# Substitutions in a nanobody against a bacterial cupin

The target is a bacterial protein of the cupin family. The site is mostly β-strands and loops, where acidic side chains lie among other polar and nonpolar ones.

Target sequence: MPKPLVNLNDVVFTDIEENGYYTSKRAQFSAAIGAKKLGYNLTELPPGKAQCPFHNHRAEEEMFLILEGEGELRYGDQRYKIRPHDVIACPTGDRSTAHQIINTGSTTMRYLSLSTLAEIEVCEYPDSDKIGVHADAPSPGVHKMFRAASTVDYYDGESTEPPLPRD

Starting nanobody: QVQLVESGGGLVQAGGSLRLSCAASGYEVGDYNSGWYRQAPGKERELVAGIPAFSDNTYYADSVKGRFTISRDNAKNTVYLQMNSLKPEDTAVYYCAAGAPGRKRPAYWGQGTQVTVSS

The two are predicted to dock like this:
Amino acid sequence: MPKPLVNLNDVVFTDIEENGYYTSKRAQFSAAIGAKKLGYNLTELPPGKAQCPFHNHRAEEEMFLILEGEGELRYGDQRYKIRPHDVIACPTGDRSTAHQIINTGSTTMRYLSLSTLAEIEVCEYPDSDKIGVHADAPSPGVHKMFRAASTVDYYDGESTEPPLPRD
Amino acid sequence: QVQLVESGGGLVQAGGSLRLSCAASGYEVGDYNSGWYRQAPGKERELVAGIPAFSDNTYYADSVKGRFTISRDNAKNTVYLQMNSLKPEDTAVYYCAAGAPGRKRPAYWGQGTQVTVSS
């Protein structure tokens, strides 16, 4: 059985993102200590940066716990100041539950990021009108990003003729 | 099922070069954050180089900057680590790992490949 604990000072950062404003690193330690239905990581966020775009989840509920640093939370149409020991609930929903944590301070922000884990997820990105679709199983999975306006009719591209009969 | 398979390790003299490969199956490498990690005996595993999903904005640990280059070939579904000017301190088991951006999923890990740099 894995040891069911780890100190956050000892975690290994596995996810490094350096994409301009979207700059962060995350340690995905939860599975290594035995988590099964929850995923959680430590996120470090430099001054002036965000980890991800403003988004909502249709399947995975999220929670954040601010450990160090100060910043802002965008949530729906609101902005909130955030500080150490703030706990943030991000339930599933539409754009009224969309959220983004921004380091508006002068030092590195650290926070614990947690979610439920779903086999299929739809994320929406209101700032850019995108929809992300994610399914890990069966392999190979589906991980695609679409403009929200790129819909097609259900029958578009489908044959209007029955298949040839088998003899 | 996802698999990551490292290759290209071996014994090399100080100052030499090696190219590690991480062949992925079960997902598209361009859609995931990828990284190379190493673990020397008695030491903790450390991130050496990273390349994010959908971007070529690479990351390098200070100890390898200017000597190592991470890259990705989407057509071959493979991530590479070019290691130049190797030092005995680079001796370790090297692992590739991948994680889905924007989700809190466990990372996928390879089995590792040994790199030994002799003086």

All structures and effects on binding come from a structure prediction model, so they are plausible guesses rather than measurements. Numbering is sequential along each chain and follows no antibody scheme. Each trial is compared with the parent sequence, the best design up to that point.

## Trial 1: Y27L, P52I, G99R, G102R

Q: Binder Y27 has no steady contact, P52 rests on target E17, and G99 and G102 graze target D15 and R26, respectively. How do these substitutions fare together?

A: The variant ranks far higher and becomes the parent sequence. R99 forms a salt bridge with target D15, I52 lies against target N19, and L27 and R102 make only glancing contact. The pose shifts, pairing binder E28 and D31 with target K144. The new charge pairs probably help, though no substitution is isolated.

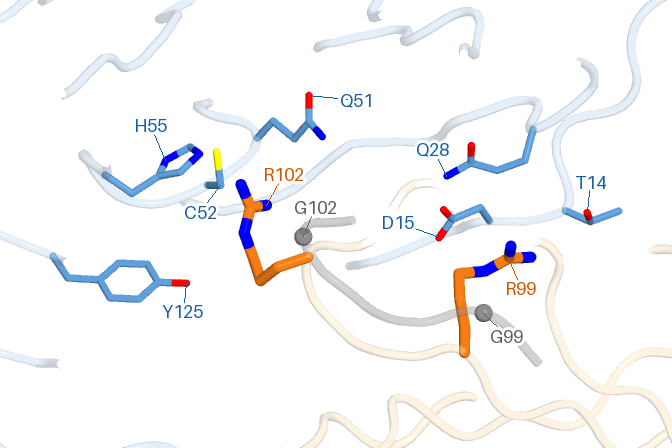
G102R and G99R (old side chains gray, new orange) near target D15, Q51 and Y125 (blue). Throughout, dashed lines are the polar contacts of just the one model drawn; the description keeps to bonds found in a majority of the models.

## Trial 2: G26A

Q: In CDR1, the backbone of G26 hydrogen-bonds to target S139. What does alanine do?

A: The rank hardly moves, and glycine stays. A26 only brushes target S139 and P140, suggesting that the hydrogen bond matters little.

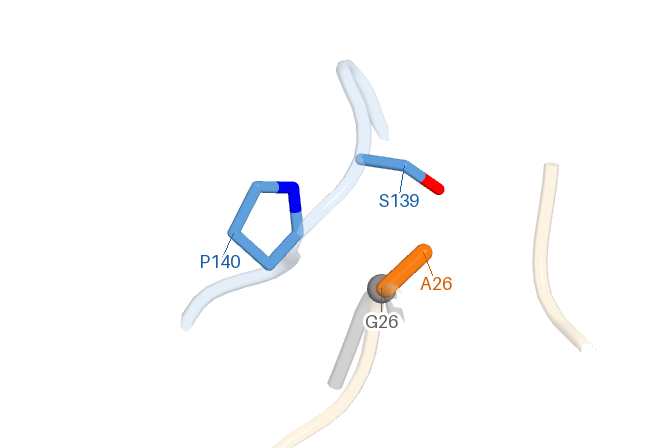
G26A beside target S139 and P140.

## Trial 3: L27E, Y59D, R103S, R105K

Q: Binder L27 grazes target P140, Y59 lies along target I16 to E18, and R103 and R105 each pair with target E60 and D136. What follows from replacing them?

A: This is a far poorer predicted binder and is discarded. It has no reliable pose. Removing arginines and adding acids near an acidic surface is a plausible cause.

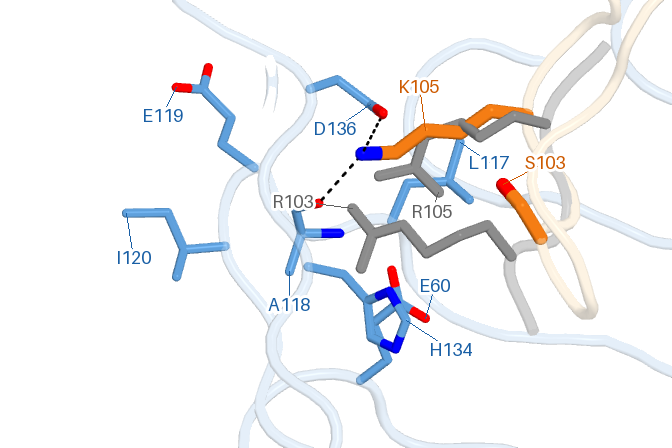
R105K and R103S with target E60, L117 and D136.

## Trial 4: L27Y, F54T, N57G, R102G

Q: Binder L27 and R102 touch the target lightly, F54 sits against target H143 and K144, and N57 hydrogen-bonds to target N19. How does this combination rank?

A: It ranks far lower and is dropped. The nanobody cannot be placed with confidence. Losing the CDR2 contacts of F54 and N57 may be responsible, but the effects cannot be separated.

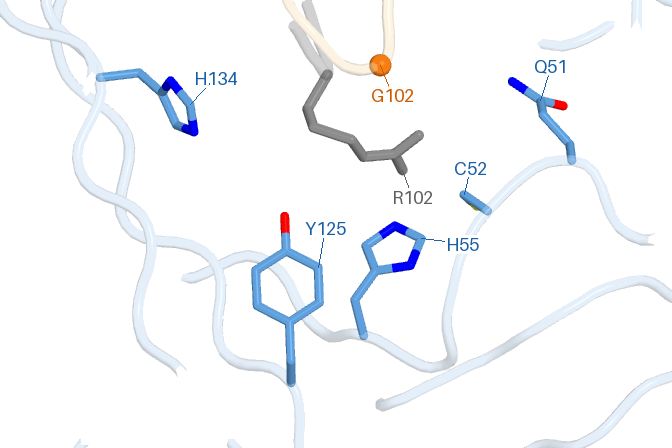
R102G, laid onto the parent's pose, near target Q51, Y125 and H134.

## Trial 5: Y59E, K104Y

Q: Binder Y59 hydrogen-bonds to the backbone of target I16. K104 lies against target G39 and S113 to S115, forming a salt bridge with target E62. What happens with glutamate and tyrosine?

A: The design ranks lower and is not kept. E59 still lies along target I16 to E18, and Y104 occupies the lysine's site, but offers target E62 only a hydrogen bond. The lost charge pair may matter, as may the new acid beside target glutamates.

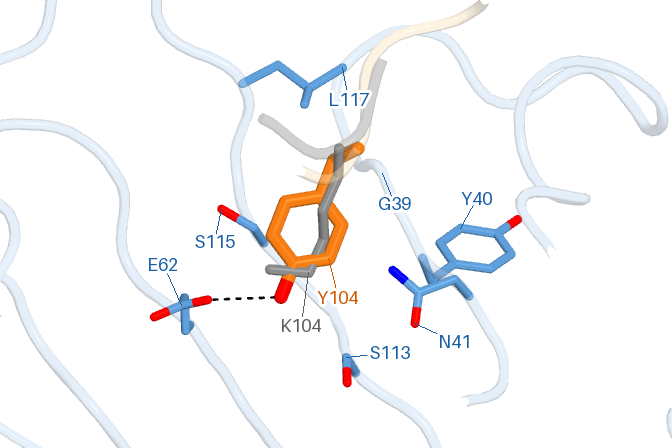
K104Y among target G39, E62, S113 and S115.

## Trial 6: Y32D, R105D

Q: Binder Y32 hydrogen-bonds to target H143, while R105 pairs with target E60 and D136. What is the effect of aspartate at both positions?

A: The rank falls sharply, so the parent sequence stands. No dependable pose emerges. The target's acids would probably repel D105, and losing the tyrosine ring may add to the cost.

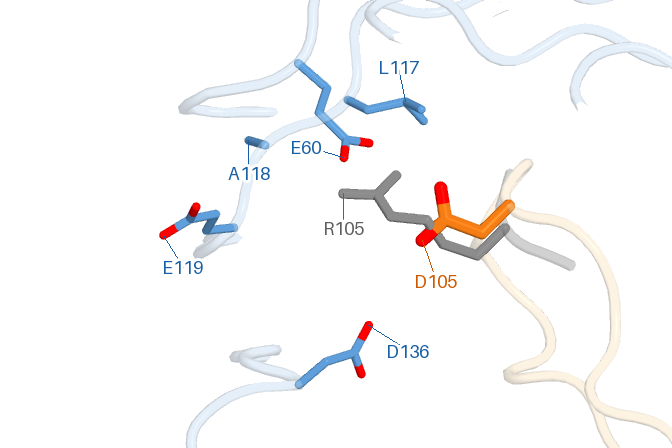
R105D near target E60, L117 and D136.

## Trial 7: Y59V

Q: Binder Y59 covers target I16, E17 and E18. How does the smaller valine compare?

A: The two rank about equally, and tyrosine is retained. V59 touches only target E18, so the ring and its hydrogen bond appear dispensable.

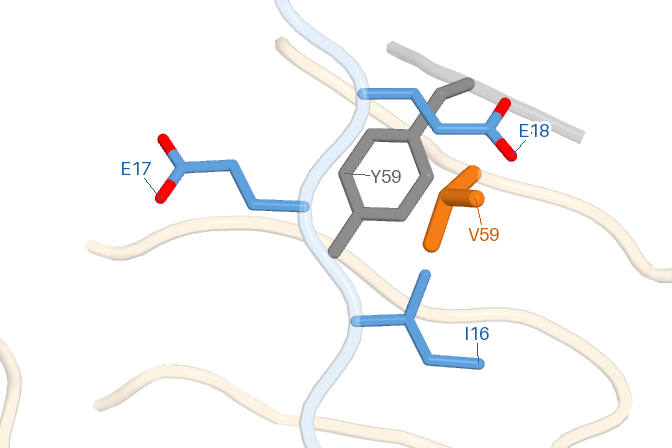
Y59V beside target I16, E17 and E18.

## Trial 8: K104L, R105S

Q: Binder K104 pairs with target E62, and R105 with target E60 and D136. What do uncharged replacements do?

A: They give a poorer predicted binder, which is set aside. In a shifted pose, L104 rests on target G39 and L117, and S105 scarcely reaches target D136. Binder R102 takes over target E60 from R103, apparently without making up for the lost salt bridges.

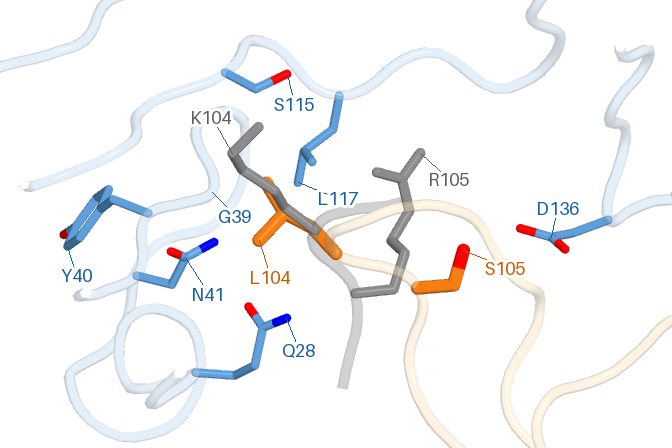
K104L and R105S with target G39, L117 and D136.

## Trial 9: G26D, A100G

Q: Binder G26 bonds through its backbone to target S139, and A100 grazes target D136 and H143. How does this pair fare?

A: It ranks far lower and is discarded. The pose is uncertain, and the modest original contacts do not explain the drop. Glycine might loosen CDR3, but neither substitution is tested alone.

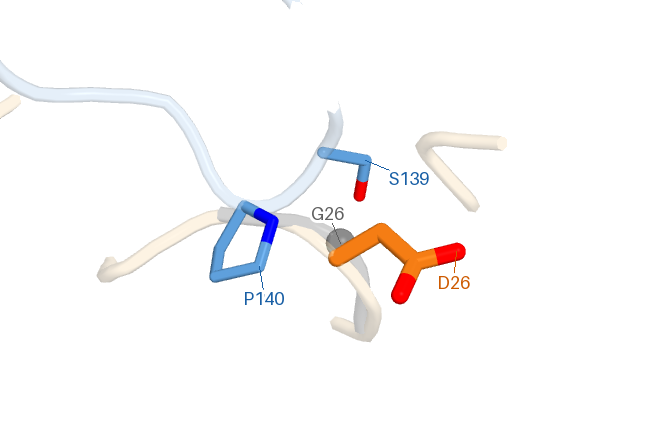
G26D, laid onto the parent's pose, beside target S139 and P140.

## Trial 10: E28Y

Q: Binder E28 forms a salt bridge with target K144. What does tyrosine change?

A: The rank is essentially unchanged, and glutamate stays. Y28 leans on target P140 instead. Either the salt bridge contributes little or the new packing offsets its loss.

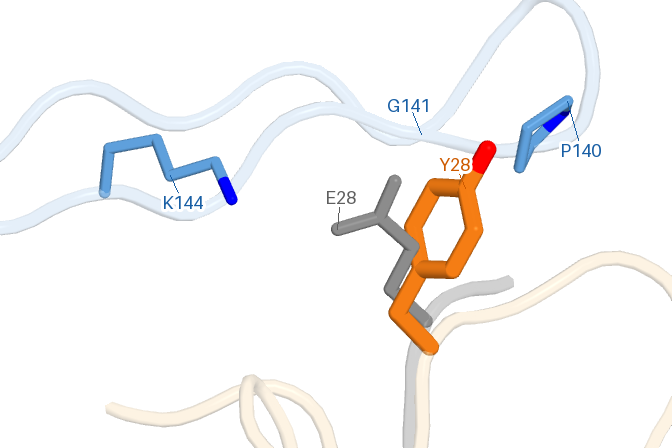
E28Y near target P140, G141 and K144.

## Trial 11: P106A

Q: In CDR3, P106 rests against target A31. How does alanine compare?

A: Alanine ranks higher and enters the parent sequence. A106 has no steady target contact, so contacts do not explain the gain. Removing proline's backbone constraint may let the neighboring basic residues settle more easily.

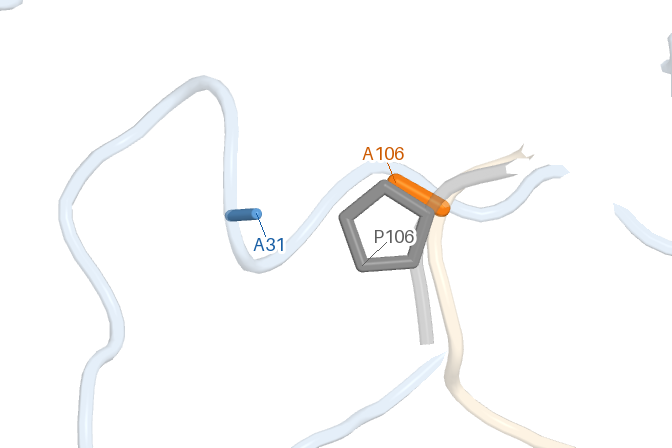
P106A beside target A31.

## Trial 12: I52P, R99G

Q: Binder I52 touches target N19, while R99 pairs with target D15 and bonds to the backbone of target T14. What happens when both revert to their starting residues?

A: The result is a far poorer predicted binder, so I52 and R99 remain. Neither P52 nor G99 holds a steady contact. This suggests that at least one of the original substitutions here contributes to the gain in trial 1.

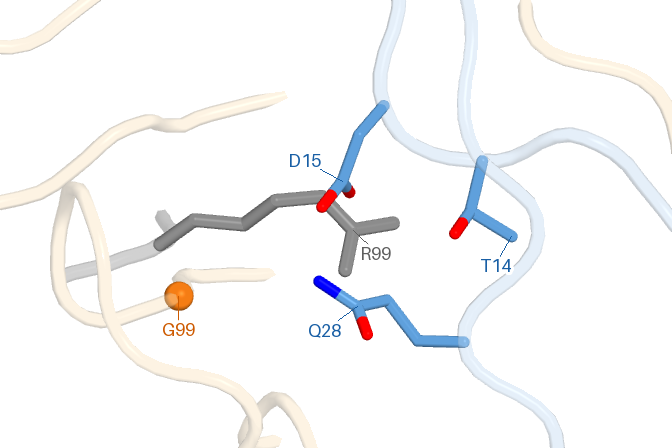
R99G near target T14, D15 and Q28.

## Trial 13: P101H

Q: Binder P101 lies against target H143. What does histidine do here?

A: It makes a better predicted binder and is carried forward. H101 only brushes target E17, and some CDR2 contacts disappear, so the contacts offer no explanation. A change in loop shape is one possibility.

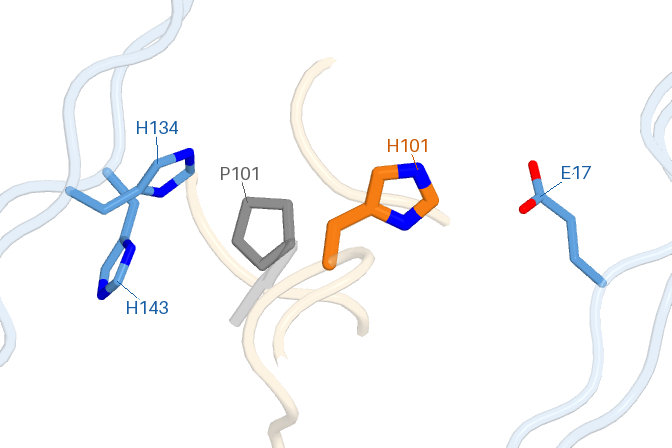
P101H with target E17, H134 and H143.

## Trial 14: G26T, T58P, R99T, R105D

Q: Binder G26 bonds to target S139, T58 grazes target E18, R99 pairs with target D15, and R105 with target E60 and D136. Where does this variant rank?

A: It falls far below the parent sequence and is dropped. The pose shifts, with little or no contact from T26 and P58. T99 hydrogen-bonds to target D15, and D105 meets target A31 and L117. Losing the arginines' salt bridges is the likeliest cause, though none is isolated.

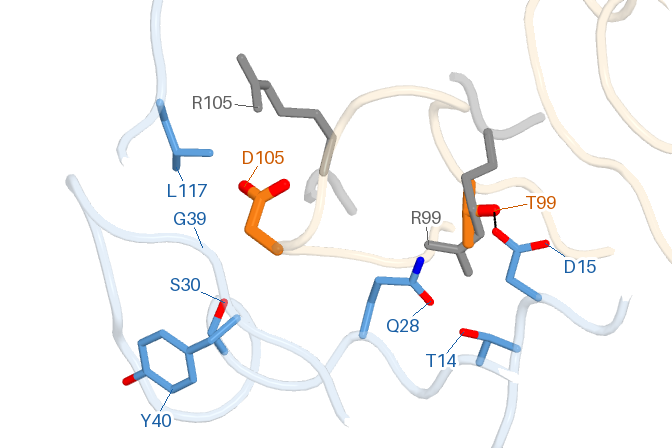
R105D and R99T with target D15, Q28 and L117.

## Trial 15: D31R

Q: Binder D31 forms a salt bridge with target K144. What follows from reversing its charge?

A: The variant ranks lower, and aspartate stays. R31 hydrogen-bonds to the backbone of target H143 but brings positive charge close to target K144, probably turning attraction into repulsion.

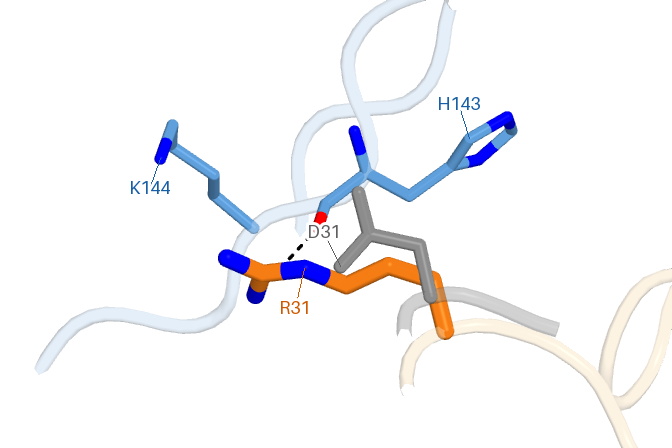
D31R beside target H143 and K144.

## Trial 16: G26E, N33D

Q: Binder G26 hydrogen-bonds to target S139, and N33 has no steady contact. How do acids fare at these positions?

A: Together they rank higher, and both are kept. E26 skims target S139 and P140, while D33 still lacks a steady partner. These contacts reveal neither the reason nor which substitution is responsible.

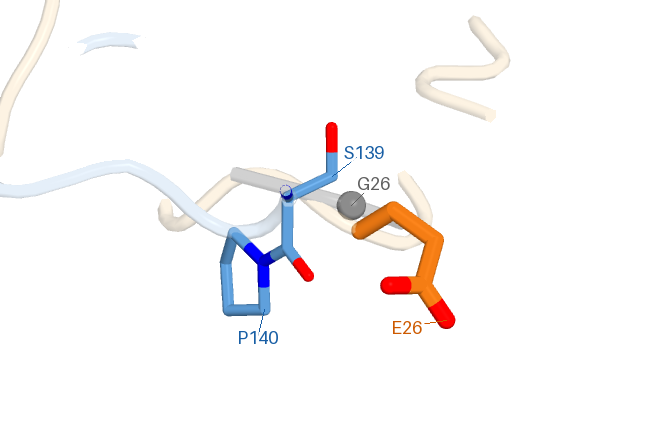
G26E beside target S139 and P140.

## Trial 17: R102N

Q: Binder R102 now pairs with target E17 and lies against target Q51 and the like-charged R26. What does asparagine do?

A: It ranks level with the parent sequence, which keeps arginine. N102 hydrogen-bonds to target Q51. Giving up an attraction and a repulsion together may roughly balance out.

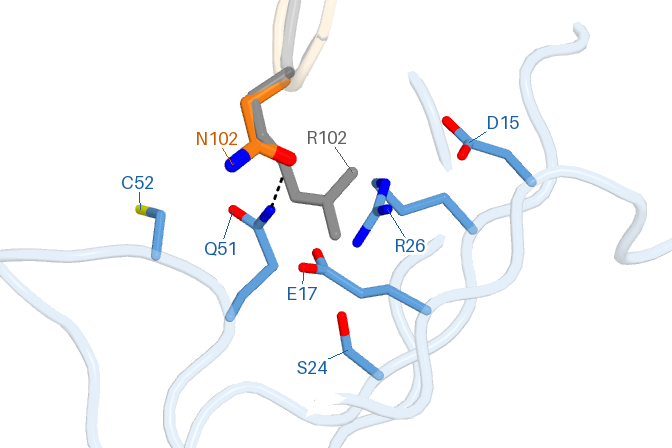
R102N among target E17, R26 and Q51.

## Trial 18: R103I

Q: Binder R103 forms a salt bridge with target E60 and rests on target E121 and H134. How does isoleucine compare?

A: It ranks far lower and is rejected. I103 lies against target R26 and Q51 instead, and the pose shifts, taking framework Y37 off target T14. The arginine probably anchors CDR3 in the acidic patch, which a nonpolar side chain would struggle to do.

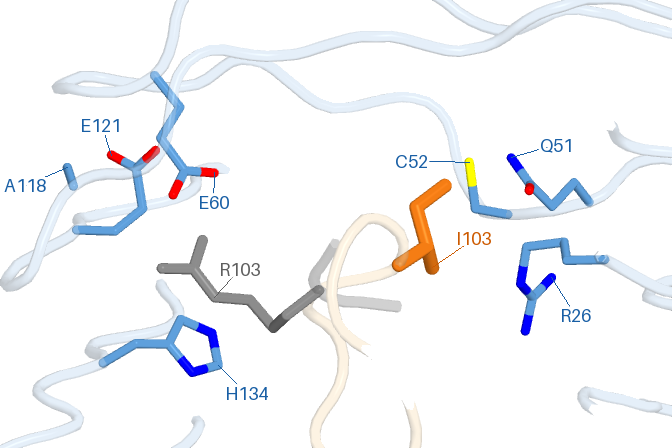
R103I with target R26, Q51, E60 and E121.

## The resulting design

The best design comes from trial 16 and carries G26E, Y27L, N33D, P52I, G99R, P101H, G102R and P106A. It ranks far higher than the starting nanobody, and its interface is predicted with confidence.

Final sequence: QVQLVESGGGLVQAGGSLRLSCAASELEVGDYDSGWYRQAPGKERELVAGIIAFSDNTYYADSVKGRFTISRDNAKNTVYLQMNSLKPEDTAVYYCAARAHRRKRAAYWGQGTQVTVSS

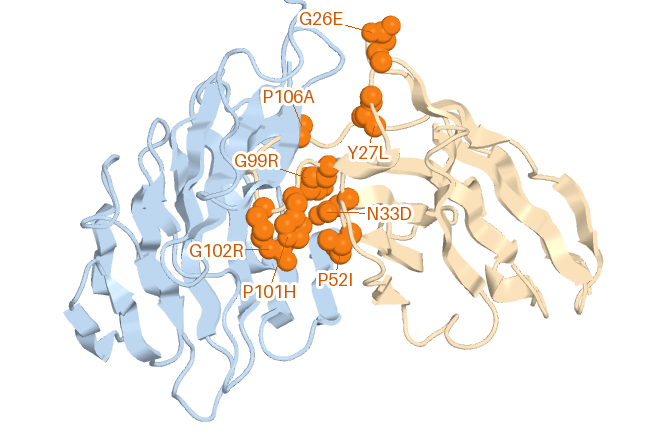
The final complex, with the target pale blue, the binder pale orange and side chains that differ from the start as orange spheres.

## What this target wants from a binder

The predictions favor a positively charged CDR3 facing the target's acids. Binder R99 meets target D15, R103 meets target E60, K104 reaches target E62, and R105 spans target E60 and D136. Only R103 is tested alone, so the case for the others rests on combined substitutions. Elsewhere in this loop, histidine at 101 and alanine at 106 are each preferred to proline.

Near target K144 the charge preference reverses, and aspartate is favored over arginine at binder position 31. The aromatic binder residues Y32 and F54 cover target H143 and K144, while binder Y37, L47, I52 and N57 line the target strand from T14 to N19, though their individual contributions are untested. Binder positions 26, 28, 59 and 102 tolerate at least some change.

The predictions disfavor stripping charge from binder positions 103 to 105, placing an acid at 105, reverting 52 and 99 together, and bringing positive charge up against target K144.